# Mutating a minibinder against a Streptomyces UTRA domain-containing protein

The target is a UTRA domain-containing protein from Streptomyces.

Target sequence: MRALTQDIAIEDNAPYYLLEVTRQPGQKDEITEDVMSGAAVREAIVLELAVGTGEIEQNDPSEVVVRWTHRGQTTRSCTYSKVC

Starting minibinder: SEEDFRFELQEAVFGMRRRVRQAAKGLDPEDKEEIDRRLREFTRNAAEIARRASGVEPGSPEAQALLEELKESAKRFHDEIIAEIERRKRRAA

Backbone model:
Amino acid sequence: MRALTQDIAIEDNAPYYLLEVTRQPGQKDEITEDVMSGAAVREAIVLELAVGTGEIEQNDPSEVVVRWTHRGQTTRSCTYSKVC
Amino acid sequence: SEEDFRFELQEAVFGMRRRVRQAAKGLDPEDKEEIDRRLREFTRNAAEIARRASGVEPGSPEAQALLEELKESAKRFHDEIIAEIERRKRRAA
């Protein structure tokens, strides 16, 4: 049996910039920003995929995007961009 | 529905996480690291509750009890961590 594994492309020793956008009905989109180590980003993404409907939308070393949807609409996205 | 149930679970966890990150802005690096550590610990525990909930029928009394457990745990953690963040900000001022 072939093991199919999607590896999260985060580089553990690099710093990443988080941009989190949350859409709430009747309000402006809310933006949260942070700087995280790659190791912390990897742990966060694993939990984001385990708890809800979050799916990886983009997965490469420079940028990983996790997106949540509800009833066909994006309700939250987390963009982790490698800091050069 | 299952989609709505899963949405409630994720919002109980990640909604709180977002508000904690927002409240922690401005903490010095050592304090921020400690808050982040506590947040990671809570999130791991919440993920365990969510995994248990995924094994039960949506809308059942058992599923609702797990959702309420998660919501109450998140509320307690949020109140506790916000107070701790504010205390650390006062010390730094």

All structures here are modeled, and every statement about binding is a prediction drawn from those models, not a measurement.

1. The first variant pairs R6→K with F14→H in binder helix 1, and computed binding goes down. K6 still touches target G52 but gives up the arginine's hydrogen bond to that backbone and its contact with target T53. H14 hydrogen-bonds to target R76 but leaves target V51, which the more hydrophobic phenylalanine covered. Either mutation could be responsible, and the starting design remains the running best.

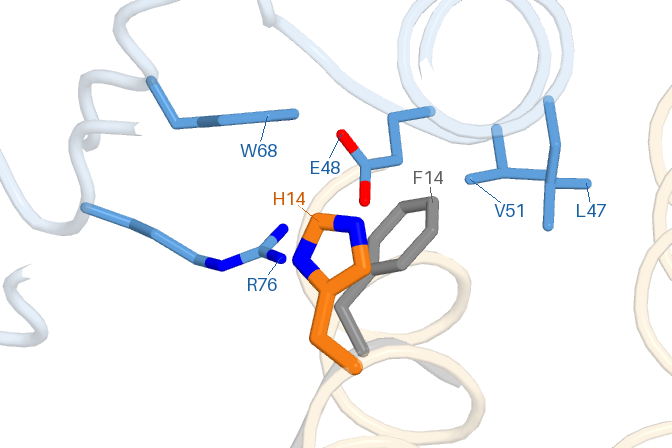
F14→H beside target E48, V51, W68 and R76, with the old side chain in gray, the new one in orange and target residues in blue. Dashes in these pictures mark polar contacts in a single prediction; the discussion ignores those that don't recur across predictions.

2. With E3→N and Q10→L, both in helix 1, the variant scores far below the starting design. E3 had rested on target H70 and hydrogen-bonded to the backbone of target R71, while Q10 had lain against target G52 and W68 and hydrogen-bonded to T53. A leucine side chain cannot form such bonds, but the new complex is too uncertain to show what either replacement does.

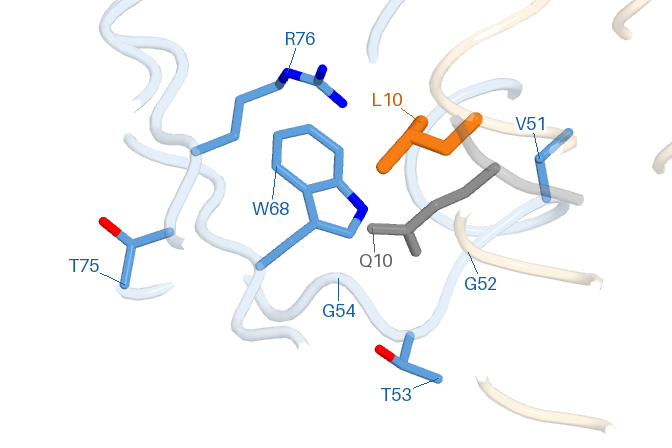
Q10→L near target G52, T53 and W68.

3. T43→L, in helix 2, sends computed binding sharply up. Both side chains lie against target L47, but leucine is larger and wholly nonpolar, so it probably covers that hydrophobic neighbor better. Leucine also suits a helix better than threonine does. Elsewhere, binder R51 picks up a contact with target M1. This variant becomes the running best.

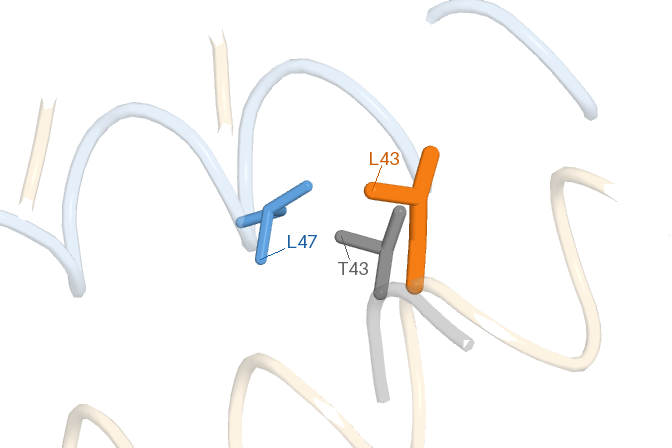
T43→L next to target L47.

4. A50→V, further along helix 2, is computed to be strongly unfavorable. Valine keeps the alanine's contact with target V51 and also reaches target A50. In helix 1, however, D4 and Q10 lose hydrogen bonds to target H70 and T53. The branched side chain may be too bulky here, nudging the binder off its polar contacts.

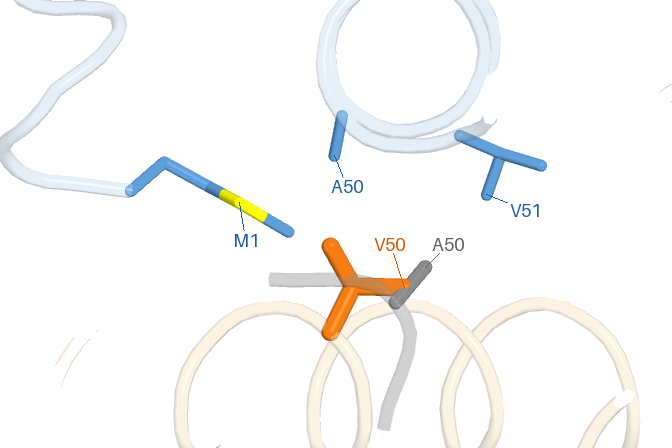
A50→V near target A50 and V51, with the old binder superimposed on the new pose.

5. Reversing a charge in helix 1 with R18→E leaves computed binding about level. Arginine formed a salt bridge with target E30. Glutamate instead pairs with target R76 and hydrogen-bonds to target T22, but sits near the like charge of E30. This patch offers both signs of charge, so each residue plausibly finds a partner and pays a penalty. The running best keeps R18.

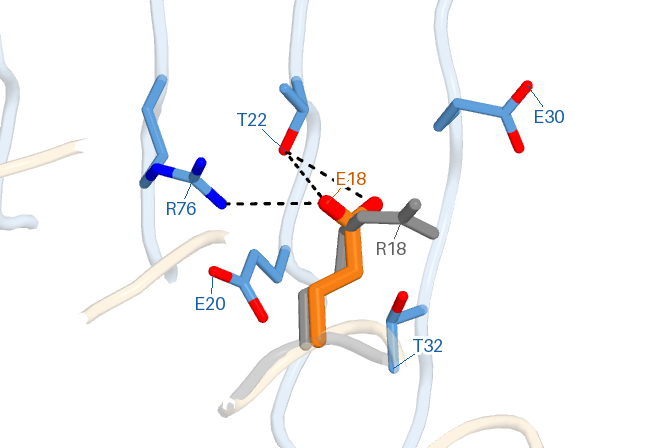
R18→E among target E20, T22, E30 and R76.

6. The helix 2 mutation A47→M scores about the same as the running best. Alanine only grazes target L47, whereas methionine lies against both L47 and A50 of the target. Binder R6 and R51 meanwhile lose touch with target T53 and M1, which may cancel the gain. The mutation is not kept.

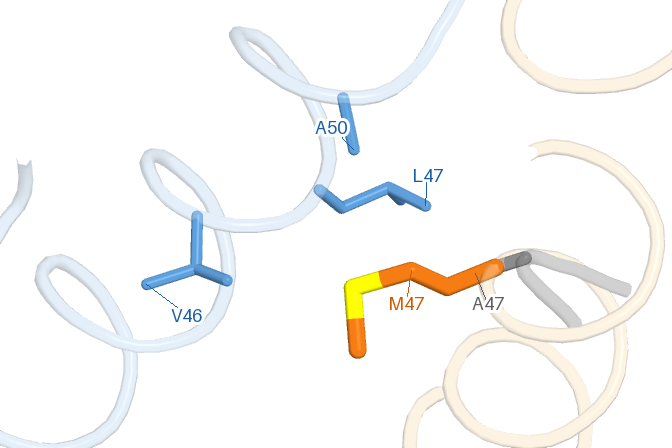
A47→M beside target L47 and A50.

7. Computed binding falls steeply with F7→L in helix 1. The phenylalanine spans target H70 and T75, while leucine reaches only H70. Binder F14 and R18 also lose some packing. A broad, flat ring appears to fit this surface in a way that a smaller aliphatic side chain does not.

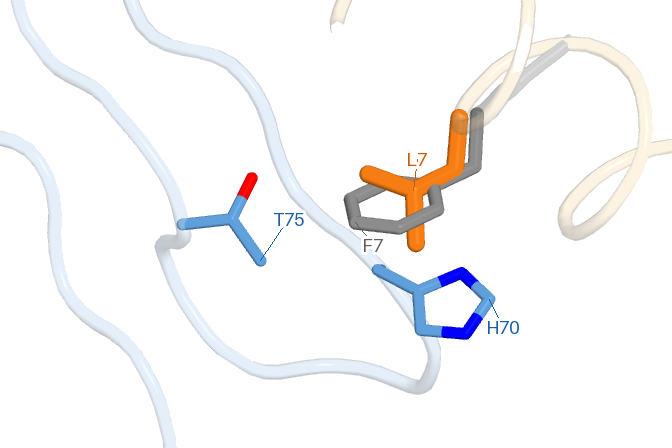
F7→L facing target H70 and T75.

8. R51→N, in helix 2, scores below the running best. The long arginine leans on target M1, and the shorter asparagine trades that packing for a hydrogen bond to the M1 backbone. Binder F14 also slips away from target L47. A bond at the target's chain end, likely exposed to water, may not repay the lost packing.

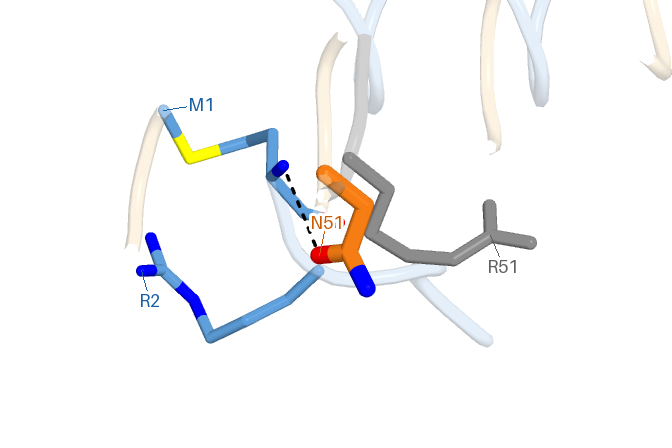
R51→N near target M1 and R2.

9. F14→L, in helix 1, is computed to be roughly neutral. Leucine lets go of target L47 and E48 but stays against target V51, W68 and R76. An aromatic ring therefore seems optional here. The histidine of variant 1 lost V51, hinting that nonpolar coverage matters, although that variant also changed position 6. F14 stays.

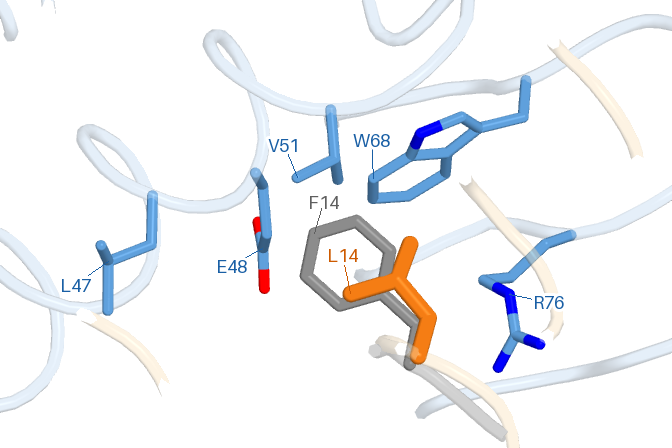
F14→L among target L47, E48, V51, W68 and R76.

10. R17→A, in helix 1, takes computed binding far down. Arginine formed salt bridges with target E20 and E48, while alanine makes no lasting contact. The losses spread along the helix: Q10 drops a hydrogen bond to target T53, E11 its salt bridge with target R76, and F14 its contact with target W68. The cost may reflect this wider loosening as well as the missing charge.

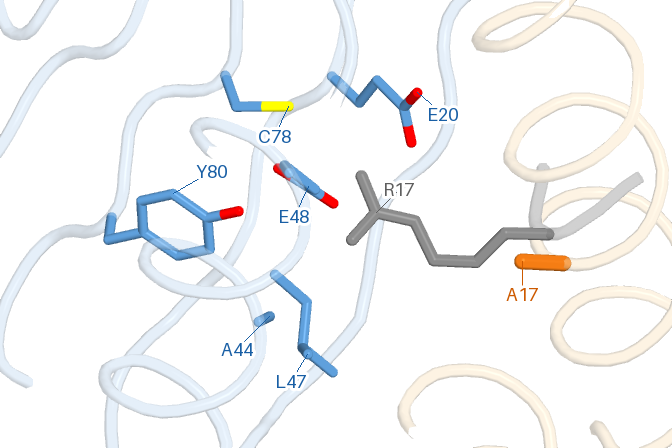
R17→A near target E20 and E48.

11. The variant carrying E3→Y and G15→Q, both in helix 1, scores far below the running best. Tyrosine lies against target T53, abandoning the glutamate's hold on target H70 and R71, and neighboring D4 loses its hydrogen bond to H70. Q15 merely brushes target Q24 and R76. Disruption around H70 is a plausible cause, but the two mutations cannot be separated.

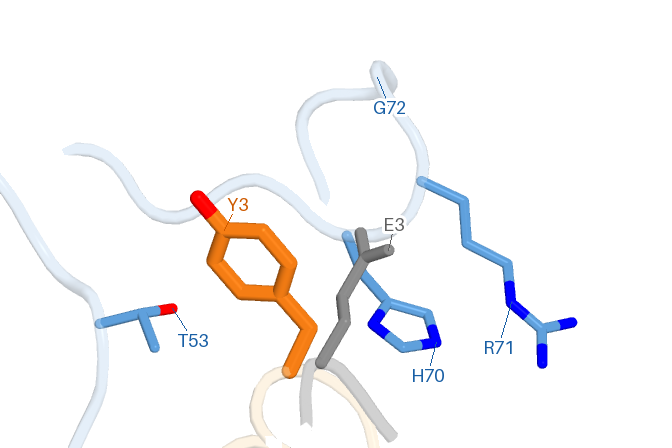
E3→Y near target T53, H70 and R71.

12. Shrinking the helix 2 leucine with L43→A lowers computed binding. Alanine still touches target L47, just as threonine and leucine do. Since leucine scores above both smaller residues, the amount of nonpolar surface offered to L47 probably matters more than simply making contact. L43 is retained.

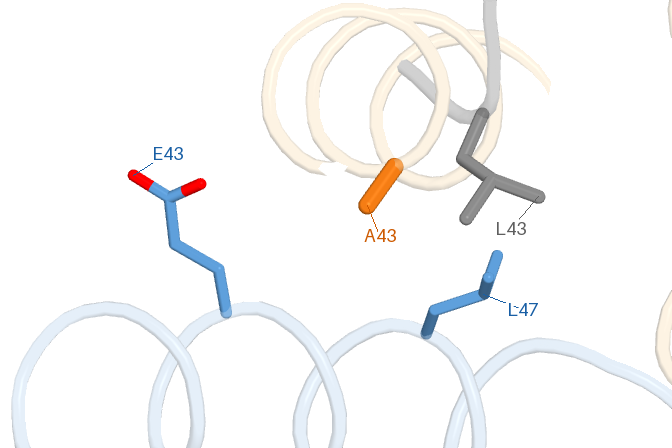
L43→A beside target E43 and L47.

13. R17→V in helix 1 together with R40→M in helix 2 raises computed binding. Valine gives up the salt bridges to target E20 and E48 and only skims E48. Methionine settles against target E43 and A44, where arginine had scarcely made contact, and binder R21 gains a salt bridge with target D34. Neither mutation can be credited alone, but position 17 evidently need not be charged in this setting. Both are carried into the new running best.

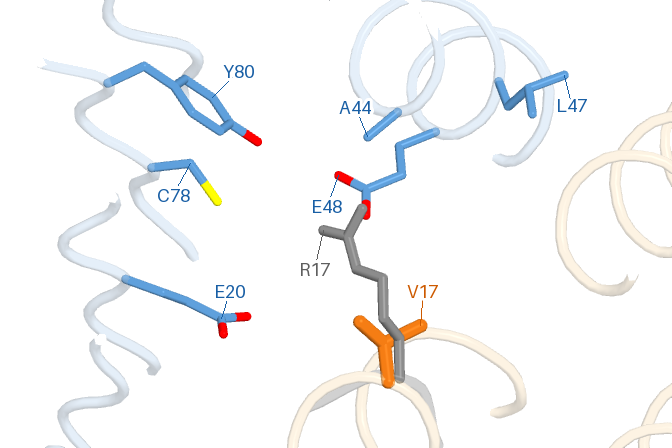
R17→V near target E20, L47 and E48.

14. F5→Y, in helix 1, is computed to be unfavorable. Neither ring makes lasting contact with the target, so direct contacts do not explain the result. The added hydroxyl may shift the helix: binder Q10 trades target G52 and T53 for W68, and binder V13 leaves target V51. F5 stays.

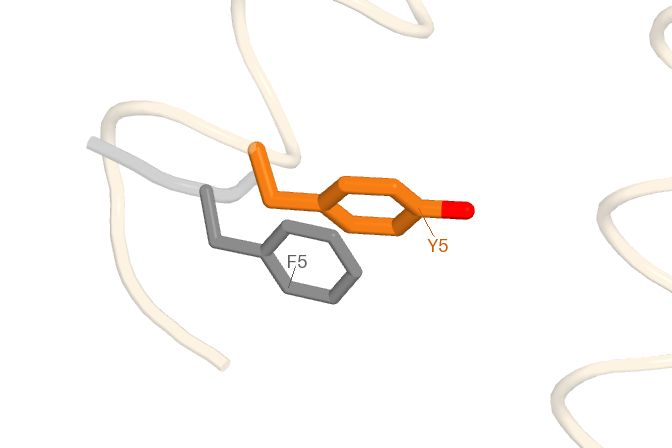
F5→Y, with no target residue close enough to be drawn.

15. Combining D36→H and N45→G in helix 2 produces little change in computed binding. Histidine removes a like-charge pairing with target D34, rests on target A40 and hydrogen-bonds to target E43. Position 45 stays clear of the target, though glycine tends to destabilize helices, and binder R21 loses its salt bridge with D34. Gains and losses may balance, and neither mutation is kept.

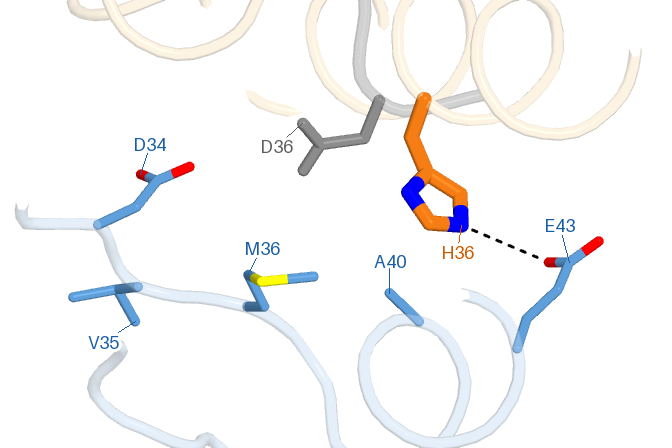
D36→H near target D34, A40 and E43.

16. With D4→Y and Q22→D in helix 1, computed binding goes down. D4 had hydrogen-bonded to target H70 and formed a salt bridge with target R71, and tyrosine replaces neither interaction. Binder E3 and F7 also lose contact with target H70 and T75, respectively. Position 22 only grazes target T32 before and after, making D4→Y the likelier cause, though it is not tested alone.

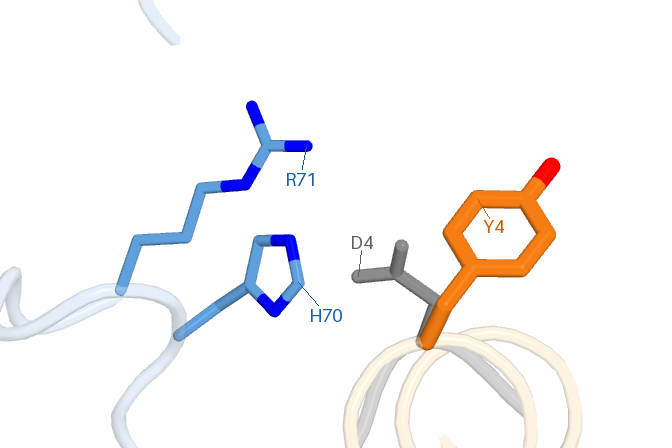
D4→Y beside target H70 and R71.

17. V17→M in helix 1 plus K32→R in helix 2 scores below the running best. Methionine packs against target E48 more fully than valine. R32 preserves the salt bridge with target D34 but lacks the lysine's hydrogen bond to the backbone of target V35, and binder R21 loses packing on target L18 and D34. These losses may outweigh the new contact, with each mutation's share unknown.

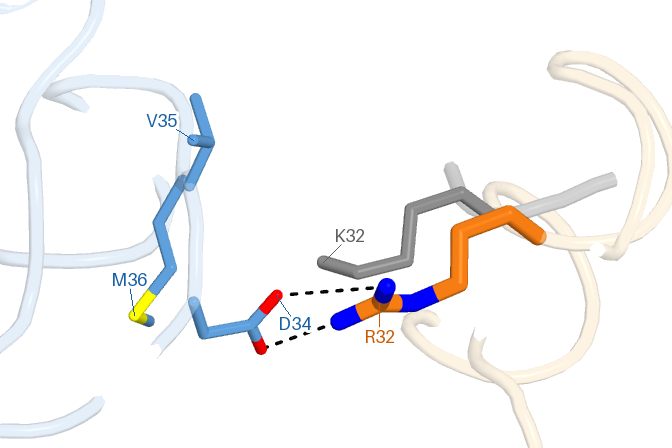
K32→R near target D34, V35 and M36.

The best design overall is variant 13, which carries R17→V, R40→M and T43→L. It scores far above the starting design, and its interface is predicted with confidence.

Final minibinder: SEEDFRFELQEAVFGMVRRVRQAAKGLDPEDKEEIDRRLMEFLRNAAEIARRASGVEPGSPEAQALLEELKESAKRFHDEIIAEIERRKRRAA

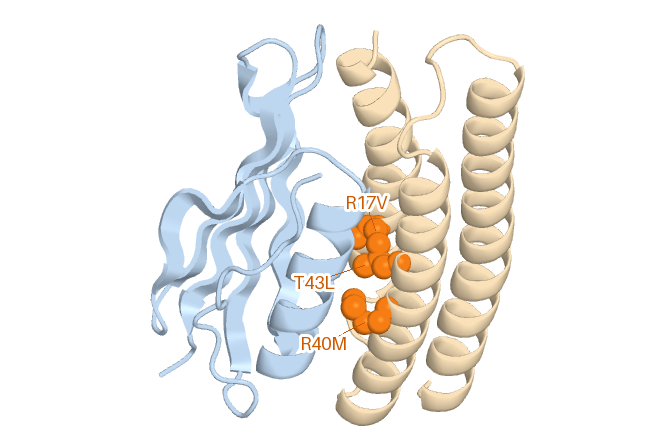
The final complex, with the target in pale blue, the binder in pale orange and the side chains that differ from the start as orange spheres.

Against this target, the predictions favor nonpolar packing along the helix bearing target A44, L47 and V51. The clearest gain is leucine at binder position 43, facing L47. Binder position 14 accepts phenylalanine or leucine against target W68 and R76, while position 50 does much better with alanine than with valine. Methionine at binder 40 and valine at 17 are favored as a pair, although alanine at 17 alone is strongly disfavored.

Around target H70, R71 and T75, the models favor an aromatic ring at binder position 7 and acidic residues at 3 and 4, with Q10 hydrogen-bonding to nearby target T53. The evidence for positions 3, 4 and 10 comes only from paired mutations. Binder R21 and K32 supply positive charge to target D34, whereas position 18 tolerates either arginine or glutamate.

The predictions argue against shrinking binder F7, L43 or R51, crowding position 50, or giving up the polar contacts at the start of helix 1. They also counsel care with extra contacts, which often arrive alongside losses elsewhere, and with residues such as binder F5 that affect computed binding without steadily touching the target.